Target, a Fur family transcriptional regulator from Siphonobacter: MMYKTESKDSKDTLSITERIRAYGTRHGIRHSPKRNAVAMVLEKATRAMDAEQVWLQLKQERVRISIGAVYLSLNWLVKAQLAQKKIREDRKAVFERM

Starting antibody Fv, numbered sequentially along each chain: VH: QVQLQESGPGLVKPSETLSLTCTVSGFSVSGNYWHWVRQAPGKGLEWLGVISYNGNPNYNTPFTSRLTISVDTSKNQFSLKLSSVTAADTAVYYCARASFMAFDHWGQGTLVTVSS VL: EIVLTQSPDFQSVTPKEKVTITCRASQSVDDSLHWYQQKPDQSPKLLIKHTSILDSGIPSRFSGSGSGTDFTLTINSLEAEDAATYYCQQSETPPYTFGQGTKLEIK

Computed backbone of the complex, before any changes:
Amino acid sequence: MMYKTESKDSKDTLSITERIRAYGTRHGIRHSPKRNAVAMVLEKATRAMDAEQVWLQLKQERVRISIGAVYLSLNWLVKAQLAQKKIREDRKAVFERM
Amino acid sequence: QVQLQESGPGLVKPSETLSLTCTVSGFSVSGNYWHWVRQAPGKGLEWLGVISYNGNPNYNTPFTSRLTISVDTSKNQFSLKLSSVTAADTAVYYCARASFMAFDHWGQGTLVTVSS
Amino acid sequence: EIVLTQSPDFQSVTPKEKVTITCRASQSVDDSLHWYQQKPDQSPKLLIKHTSILDSGIPSRFSGSGSGTDFTLTINSLEAEDAATYYCQQSETPPYTFGQGTKLEIK
């Protein structure tokens, strides 16, 4: 097997990781393992998460990431329209995949 | 604005259950991480455990069989129960809020003495 | 369990002097190291979070530095109100642990 070809989804739905790659390719942006890790946490989540929940989940998965890098990654995903940010009544920002 | 206040009996007999409540004002117990920390007289600080707003606790290893931390969202409170107490459990008990595991808000502390 | 060892245990200091307190972790805590001040009969008060970030309302004479296993709290010009016991705390790996404390007194 010399190479892989892109496969079609039956419902034309891409994973968040595939959408990050596509966005990066369109905009000439290098891959970030930490950003991908943040994105995967959101993809697996069943509810919106605040930045602290994302950070704690990644610590449990043994991913070394600073609080600043979590915020940068979340904000990047929102800017790329791969995640959305909502403000709760207690003024806490929460994030979920789009 | 966030205020935490511990309440409960100050004297508990050996082998009984220590039970404390932390009343939270200025902030909702939902969406936050709530901890119990204790300090034996003249000693340092000891982390007991945490509960997240979704009810998932995590306990310091020596306490896993004796400690229960729970949340009551209707009263905006969280609580601690420590069973089978001995004199070694005599301490000032603090409730605390953490942000990224830094304890940025503390209750005033309540002394619990375990004695016959 | 990660053991945090503070130095010194006790220090008697003159106002306006620079004071340093060290905290050494038995294994890396990355930047997840926090500092608290506790005055007699009071609850702890957060001073510095995540190695070097001052908590809201904390005077700028307090600063923190370090990484991994070696951390320092600095008070650049000691004030009389700074007489207290200081604790470091790590949040990298459960169980979360505190140093044994450093007591500062005014000469």

Every structure and every effect on binding described here was computed, not measured.

## Candidate 1: light-chain 30 and 50

Light-chain Asp30 to Trp and His50 to Phe left predicted binding about steady. Neither this candidate nor its parent, the starting design, could be placed reliably on the target, so the edits in CDR-L1 and CDR-L2 had no contacts to interpret. The starting design remained the parent.

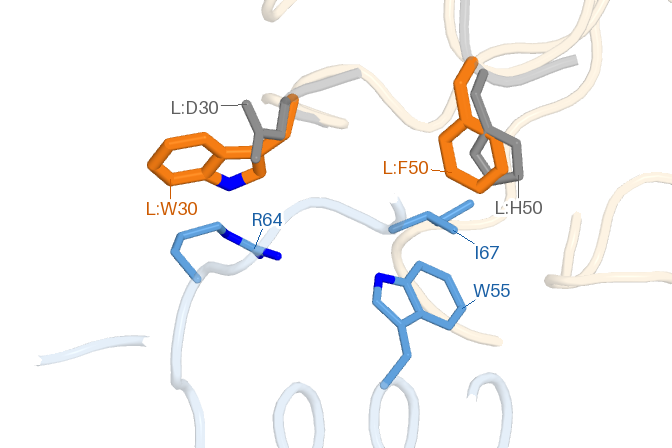
Light-chain Asp30 to Trp and His50 to Phe are shown with old side chains in gray, new ones in orange, and target Trp55, Arg64 and Ile67 in blue. Only one of the repeated predictions is pictured each time, with dashes for its possible hydrogen bonds; the description keeps to bonds found in a majority of the models.

## Candidate 2: heavy-chain 103

For heavy-chain Phe103 to Leu, the affinity prediction was a large improvement over the parent. The antibody now adopted a well-defined pose, yet Leu103, in CDR-H3, made no consistent contact with the target. The contacts therefore did not explain the gain, although the smaller side chain may have let the loop settle differently. This candidate became the parent.

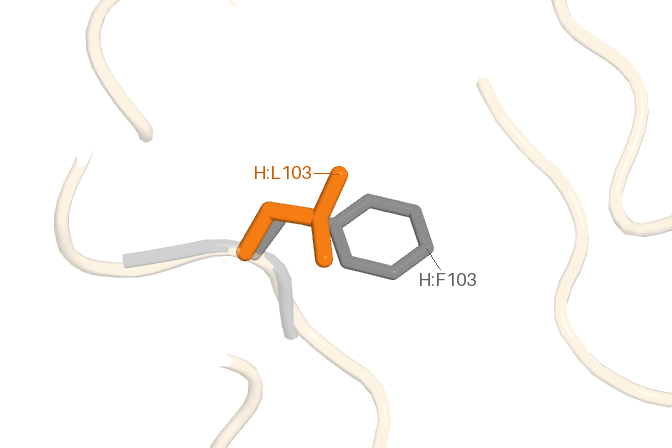
Heavy-chain Phe103 to Leu is shown, with no target residue near enough to draw.

## Candidate 3: heavy-chain 31 and 100

With heavy-chain Gly31 to Trp and Phe100 to Leu in place, the target was predicted to be engaged far worse than by the parent. The backbone of Gly31, in CDR-H1, had hydrogen-bonded to target Lys92. Phe100, in CDR-H3, had nestled against target Ala51, Glu52, Trp55, Ile67 and Tyr71, with a backbone hydrogen bond to Glu52.

The candidate had no dependable pose and was dropped. Leucine may have filled that partly aromatic site poorly, or tryptophan may have crowded CDR-H1, but the effects could not be separated.

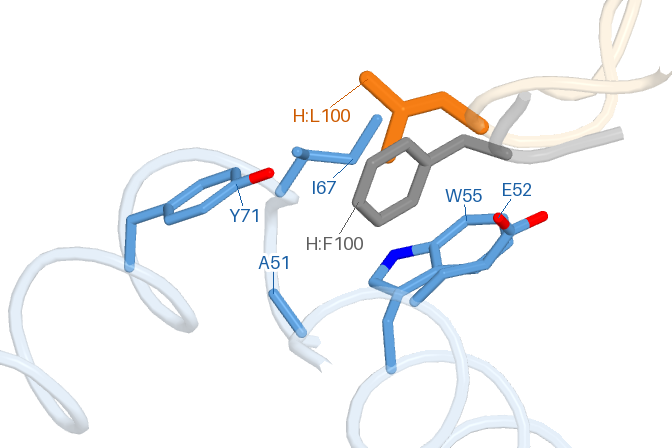
Heavy-chain Phe100 to Leu is laid onto the parent's pose, with target Ala51, Glu52, Trp55, Ile67 and Tyr71.

## Candidate 4: heavy-chain 28, 31 and 33

Compared with the parent, the binder carrying heavy-chain Ser28 to Asp, Gly31 to His and Tyr33 to Phe showed a large loss of predicted affinity. In the parent's CDR-H1, Ser28 had no lasting contact, Gly31 bonded to target Lys92, and Tyr33 rested against target Glu52 and Leu56. The edited antibody could not be positioned with confidence, and it was discarded without any one edit being identified as the cause.

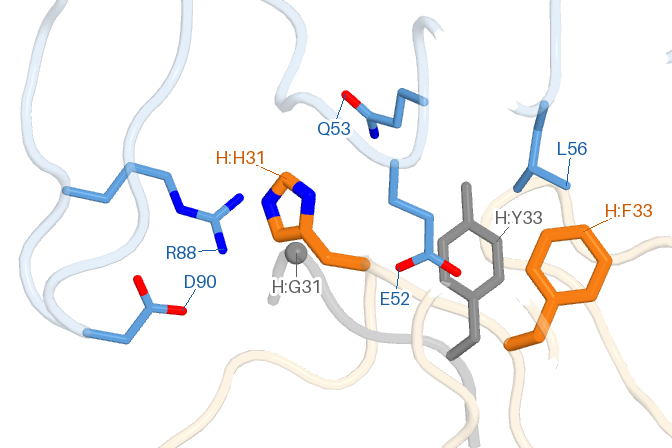
Heavy-chain Gly31 to His and Tyr33 to Phe appear with target Glu52, Gln53, Leu56, Arg88 and Asp90.

## Candidate 5: heavy-chain 31

On editing heavy-chain Gly31 to Ile, predicted binding deteriorated. The backbone hydrogen bond to target Lys92 disappeared, and isoleucine only grazed target Asp50, Arg88, Asp90 and Lys92. Heavy-chain Asn32 gained a hydrogen bond to target Glu52, but heavy-chain Tyr53 lost its packing against target Gln53. A branched, nonpolar side chain probably suited this charged patch poorly, whereas glycine let the backbone approach. Gly31 was kept.

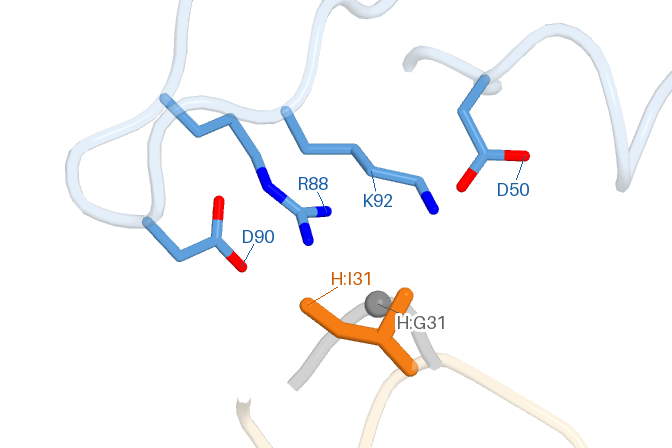
Heavy-chain Gly31 to Ile appears with target Asp50, Arg88, Asp90 and Lys92.

## Candidate 6: heavy-chain 52 and light-chain 92

For heavy-chain Ser52 to Arg with light-chain Glu92 to Asp, computed affinity rose far above the parent's. Ser52, in CDR-H2, had lacked a stable contact. The longer arginine formed a salt bridge with target Asp50 and both hydrogen-bonded to and lay against target Gln53, despite the nearby positive charges of target Arg88 and Lys92. In CDR-L3, the shortened acid moved its salt bridge from target Lys59 to Arg62.

Heavy-chain Tyr33 also replaced Tyr53 against target Gln53, and heavy-chain Ser28 settled against target Asp90. The arginine's new bonds offered the likelier explanation, though neither edit was tested alone. Both were carried forward.

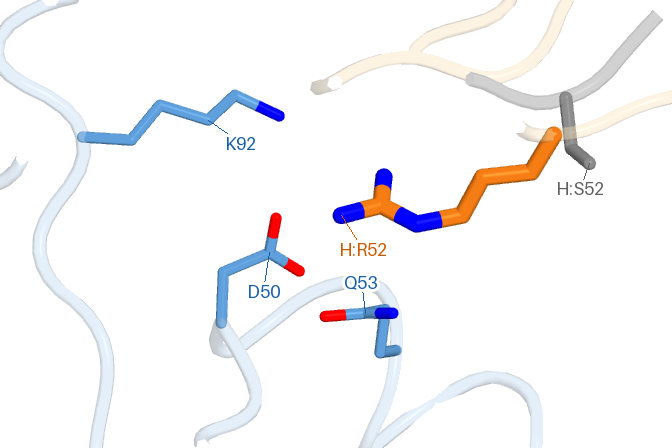
Heavy-chain Ser52 to Arg is shown with target Asp50, Gln53 and Lys92.

## Candidate 7: heavy-chain 33

With heavy-chain Tyr33 edited to Lys, modelled engagement of the target was far worse than the parent's. Tyrosine had lain across target Glu52, Gln53 and Leu56, and with lysine no reliable pose emerged. Although a positive charge might seem suited to Glu52, a thin, flexible chain apparently could not replace the tyrosine's broad packing surface. The edit was rejected.

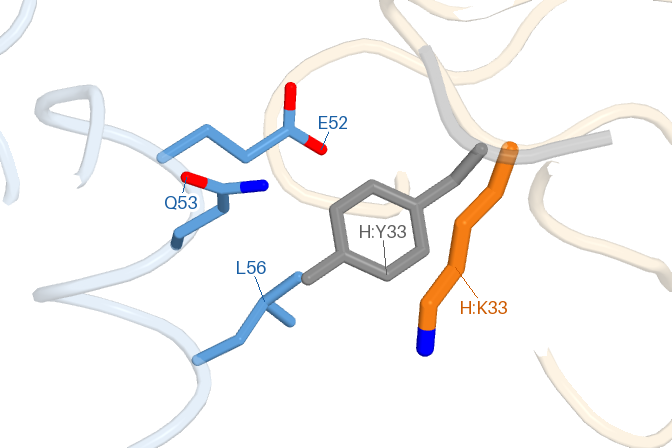
Heavy-chain Tyr33 to Lys is shown with target Glu52, Gln53 and Leu56.

## Candidate 8: heavy-chain 54

Relative to the parent, the binder carrying heavy-chain Asn54 to Gly showed essentially no change in predicted affinity. This CDR-H2 asparagine had only brushed target Arg47, and glycine made no persistent contact, suggesting that the side chain contributed little. The parent was retained.

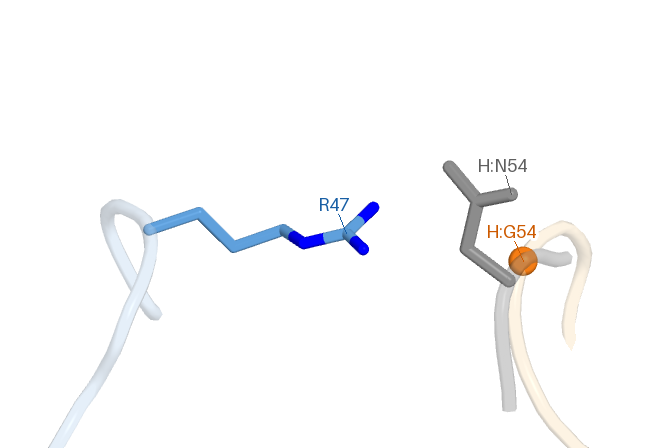
Heavy-chain Asn54 to Gly appears with target Arg47.

## Candidate 9: heavy-chain 52 and light-chain 93

After heavy-chain Arg52 to Gln and light-chain Thr93 to Asn, predicted binding weakened. Neutral glutamine lost the salt bridge to target Asp50 and the hydrogen bond to Gln53, which it now scarcely reached. Packing of heavy-chain Ser28 against target Asp90, and of heavy-chain Tyr33 against target Gln53, also lapsed. The CDR-L3 edit removed only a faint contact with target Arg62, so the missing arginine was the more probable cause. Neither edit was kept.

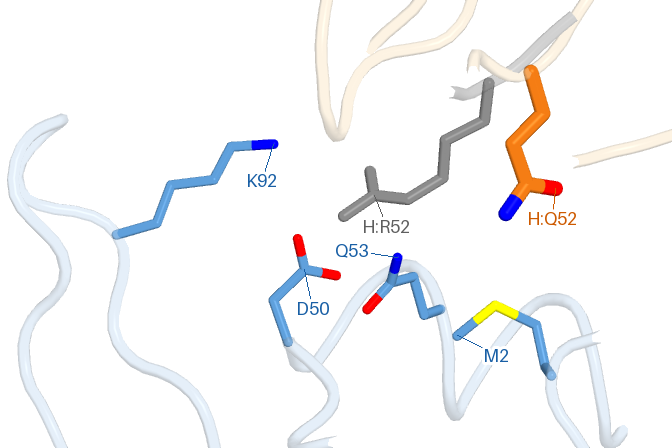
Heavy-chain Arg52 to Gln is drawn with target Met2, Asp50, Gln53 and Lys92.

## Candidate 10: heavy-chain 54, light-chain 31 and 32

For heavy-chain Asn54 to Gly with light-chain Asp31 to Lys and Ser32 to Asn, the affinity prediction was a decline from the parent. Ser32, in CDR-L1, had hydrogen-bonded to target Lys59, whereas asparagine merely skimmed target Trp55 and Lys59. Light-chain Ser91 did gain a backbone hydrogen bond to Lys59.

Neither residue at light-chain 31 held a contact, though lysine may have been unfavorable in a loop facing basic residues. Because the heavy-chain edit had been neutral alone, the light-chain pair was probably responsible. The candidate was set aside.

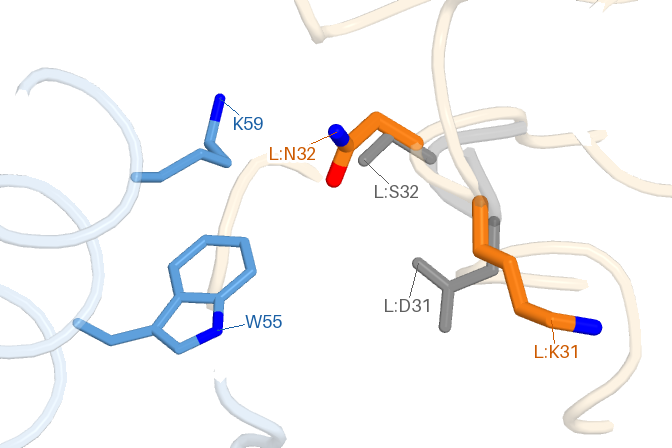
Light-chain Asp31 to Lys and Ser32 to Asn are drawn with target Trp55 and Lys59.

## Candidate 11: heavy-chain 54, 55 and 99

With heavy-chain Asn54 to Gly, Gly55 to Glu and Ser99 to His in place, the target was predicted to be engaged better than by the parent. Glu55 supplied a hydrogen bond to target Gln53 from a previously unengaged CDR-H2 position. Gly54 gave up a marginal contact with target Arg47, and His99 in CDR-H3, like serine before it, only grazed target Glu52.

Heavy-chain Ser28 and Tyr33 lost their packing against target Asp90 and Gln53, respectively. The new hydrogen bond, perhaps helped by a flexible neighboring glycine, may have outweighed those losses, but its contribution was not isolated. This candidate became the parent.

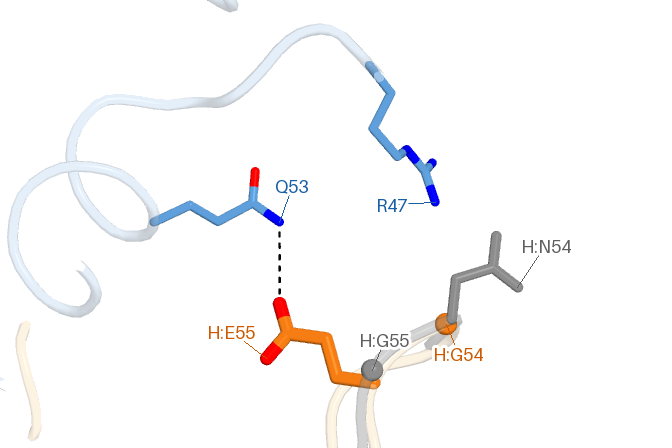
Heavy-chain Asn54 to Gly and Gly55 to Glu appear with target Arg47 and Gln53.

## Candidate 12: light-chain 53

Compared with the parent, the binder carrying light-chain Ile53 to Thr showed about the same computed affinity. Neither residue at this CDR-L2 position maintained contact with the target, which probably explained why a polar replacement mattered so little. The edit was not adopted.

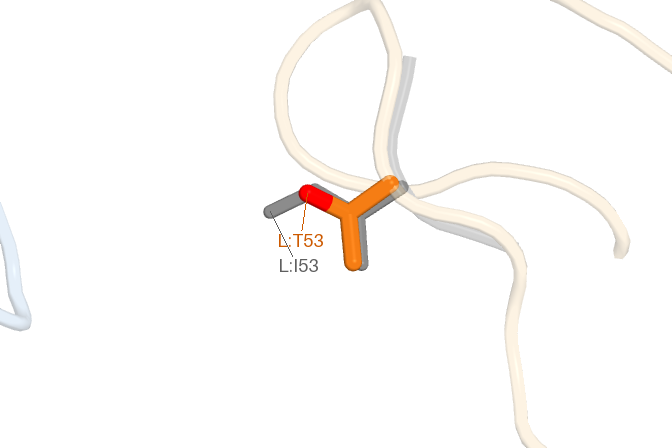
Light-chain Ile53 to Thr is shown, with no target residue close enough to include.

## Candidate 13: heavy-chain 52, 99 and 103

Following heavy-chain Arg52 to Ser, His99 to Arg and Leu103 to Phe, predicted binding deteriorated sharply. Serine lost the contacts with target Asp50 and Gln53, and heavy-chain Glu55 lost its own hydrogen bond to Gln53. Arg99 turned a slight contact with target Glu52 into a salt bridge, though near the like charge of target Lys92, and heavy-chain Met101 gained packing against target Lys59. Heavy-chain 103 still had no stable contact.

The new interactions apparently could not offset the disruption in CDR-H2, although either CDR-H3 edit might also have carried a cost. The parent stayed.

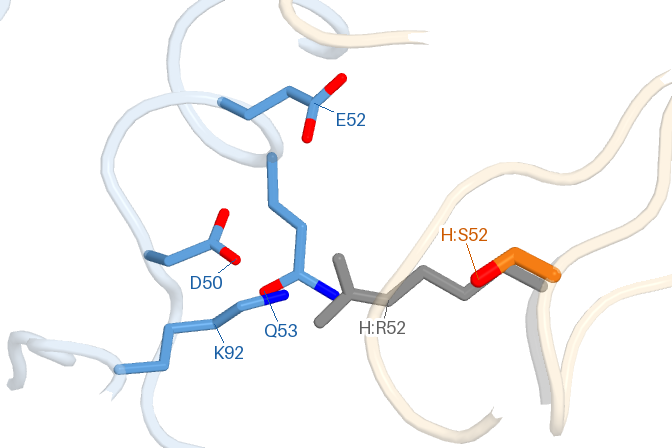
Heavy-chain Arg52 to Ser is drawn with target Asp50, Glu52, Gln53 and Lys92.

## Candidate 14: light-chain 92

For light-chain Asp92 to Leu, expected affinity showed no real departure from the parent. Aspartate had formed salt bridges with target Lys59 and Arg62, while leucine made only glancing contact with Lys59. However, light-chain Asp31 picked up a salt bridge to Lys59, suggesting that one acid could cover for another. Asp92 was retained.

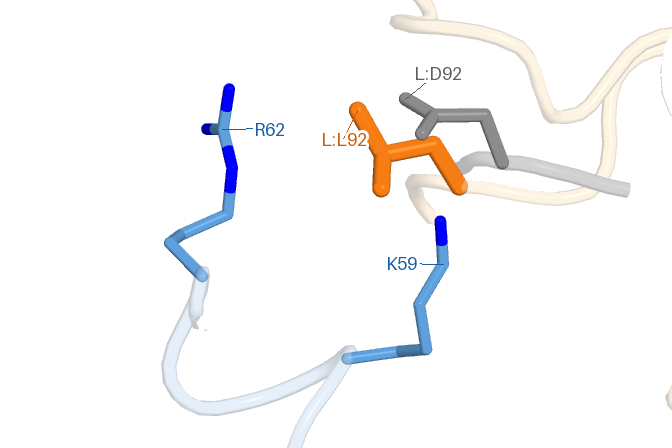
Light-chain Asp92 to Leu appears with target Lys59 and Arg62.

## Candidate 15: heavy-chain 52, light-chain 30 and 92

With heavy-chain Arg52 to Ser and light-chain Asp30 to Glu and Asp92 to Glu, modelled engagement was far worse than the parent's. Both light-chain edits preserved charge: Glu30 kept the salt bridge to target Arg64, and Glu92 kept that to target Lys59 while losing Arg62. Serine again gave up target Asp50 and Gln53, and the bond from heavy-chain Glu55 to Gln53 again vanished. Since light-chain 92 had tolerated even leucine, losing Arg52 was the most plausible cause. The edits were discarded.

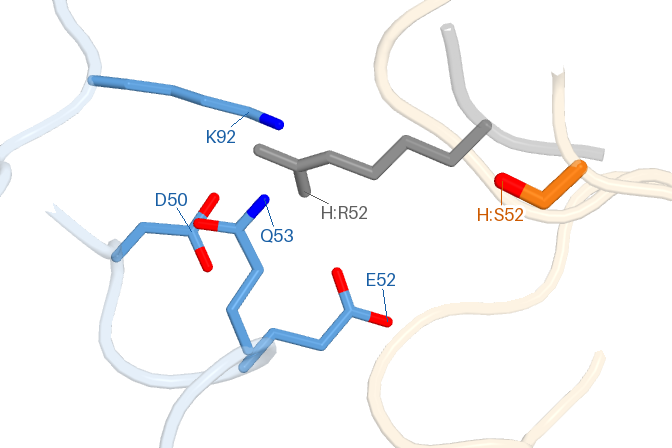
Heavy-chain Arg52 to Ser is shown with target Asp50, Glu52, Gln53 and Lys92.

## The resulting design

The best design overall was candidate 11: VH: QVQLQESGPGLVKPSETLSLTCTVSGFSVSGNYWHWVRQAPGKGLEWLGVIRYGENPNYNTPFTSRLTISVDTSKNQFSLKLSSVTAADTAVYYCARAHFMALDHWGQGTLVTVSS VL: EIVLTQSPDFQSVTPKEKVTITCRASQSVDDSLHWYQQKPDQSPKLLIKHTSILDSGIPSRFSGSGSGTDFTLTINSLEAEDAATYYCQQSDTPPYTFGQGTKLEIK

It was predicted to bind far better than the start, with a confidently modelled interface. It carried heavy-chain Ser52 to Arg, Asn54 to Gly, Gly55 to Glu, Ser99 to His and Phe103 to Leu, plus light-chain Glu92 to Asp.

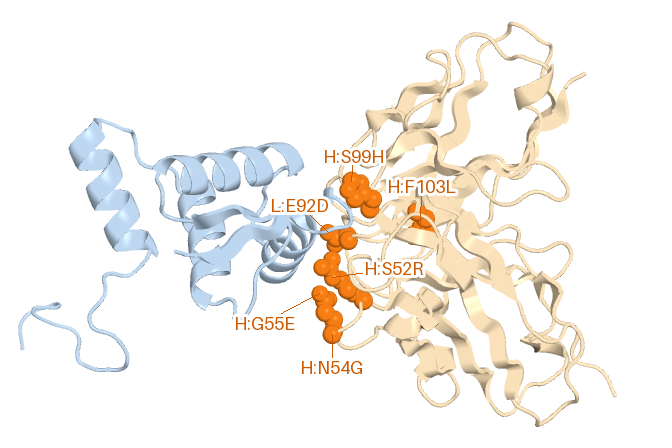
The whole final complex is shown with the target in pale blue, the binder in pale orange, and side chains that differ from the start as orange spheres.

## What the target wanted

In the heavy chain, the predictions favored arginine at 52 to reach target Asp50 and Gln53, probably supported by a hydrogen-bonding glutamate at 55. They favored large packing residues against the target's helical surface: heavy-chain Tyr33 on Glu52 and Leu56, Phe100 among Ala51, Trp55, Ile67 and Tyr71, and the never-varied Met101 on Trp55 and Leu56. Heavy-chain Gly31 and Asn32 hydrogen-bonded to target Lys92, and leucine at heavy-chain 103 appeared to help indirectly.

In the light chain, the favored design met target Lys59, Arg62 and Arg64 with acidic or small polar residues (Asp30, Ser32 and the replaceable Asp92), while light-chain His50 lay against target Trp55 and Ile67.

The predictions argued against bulk at heavy-chain 31 and lysine at heavy-chain 33. On the evidence of combined edits, they also discouraged replacing heavy-chain Arg52 and, less certainly, shrinking heavy-chain Phe100 or pairing lysine at light-chain 31 with asparagine at 32.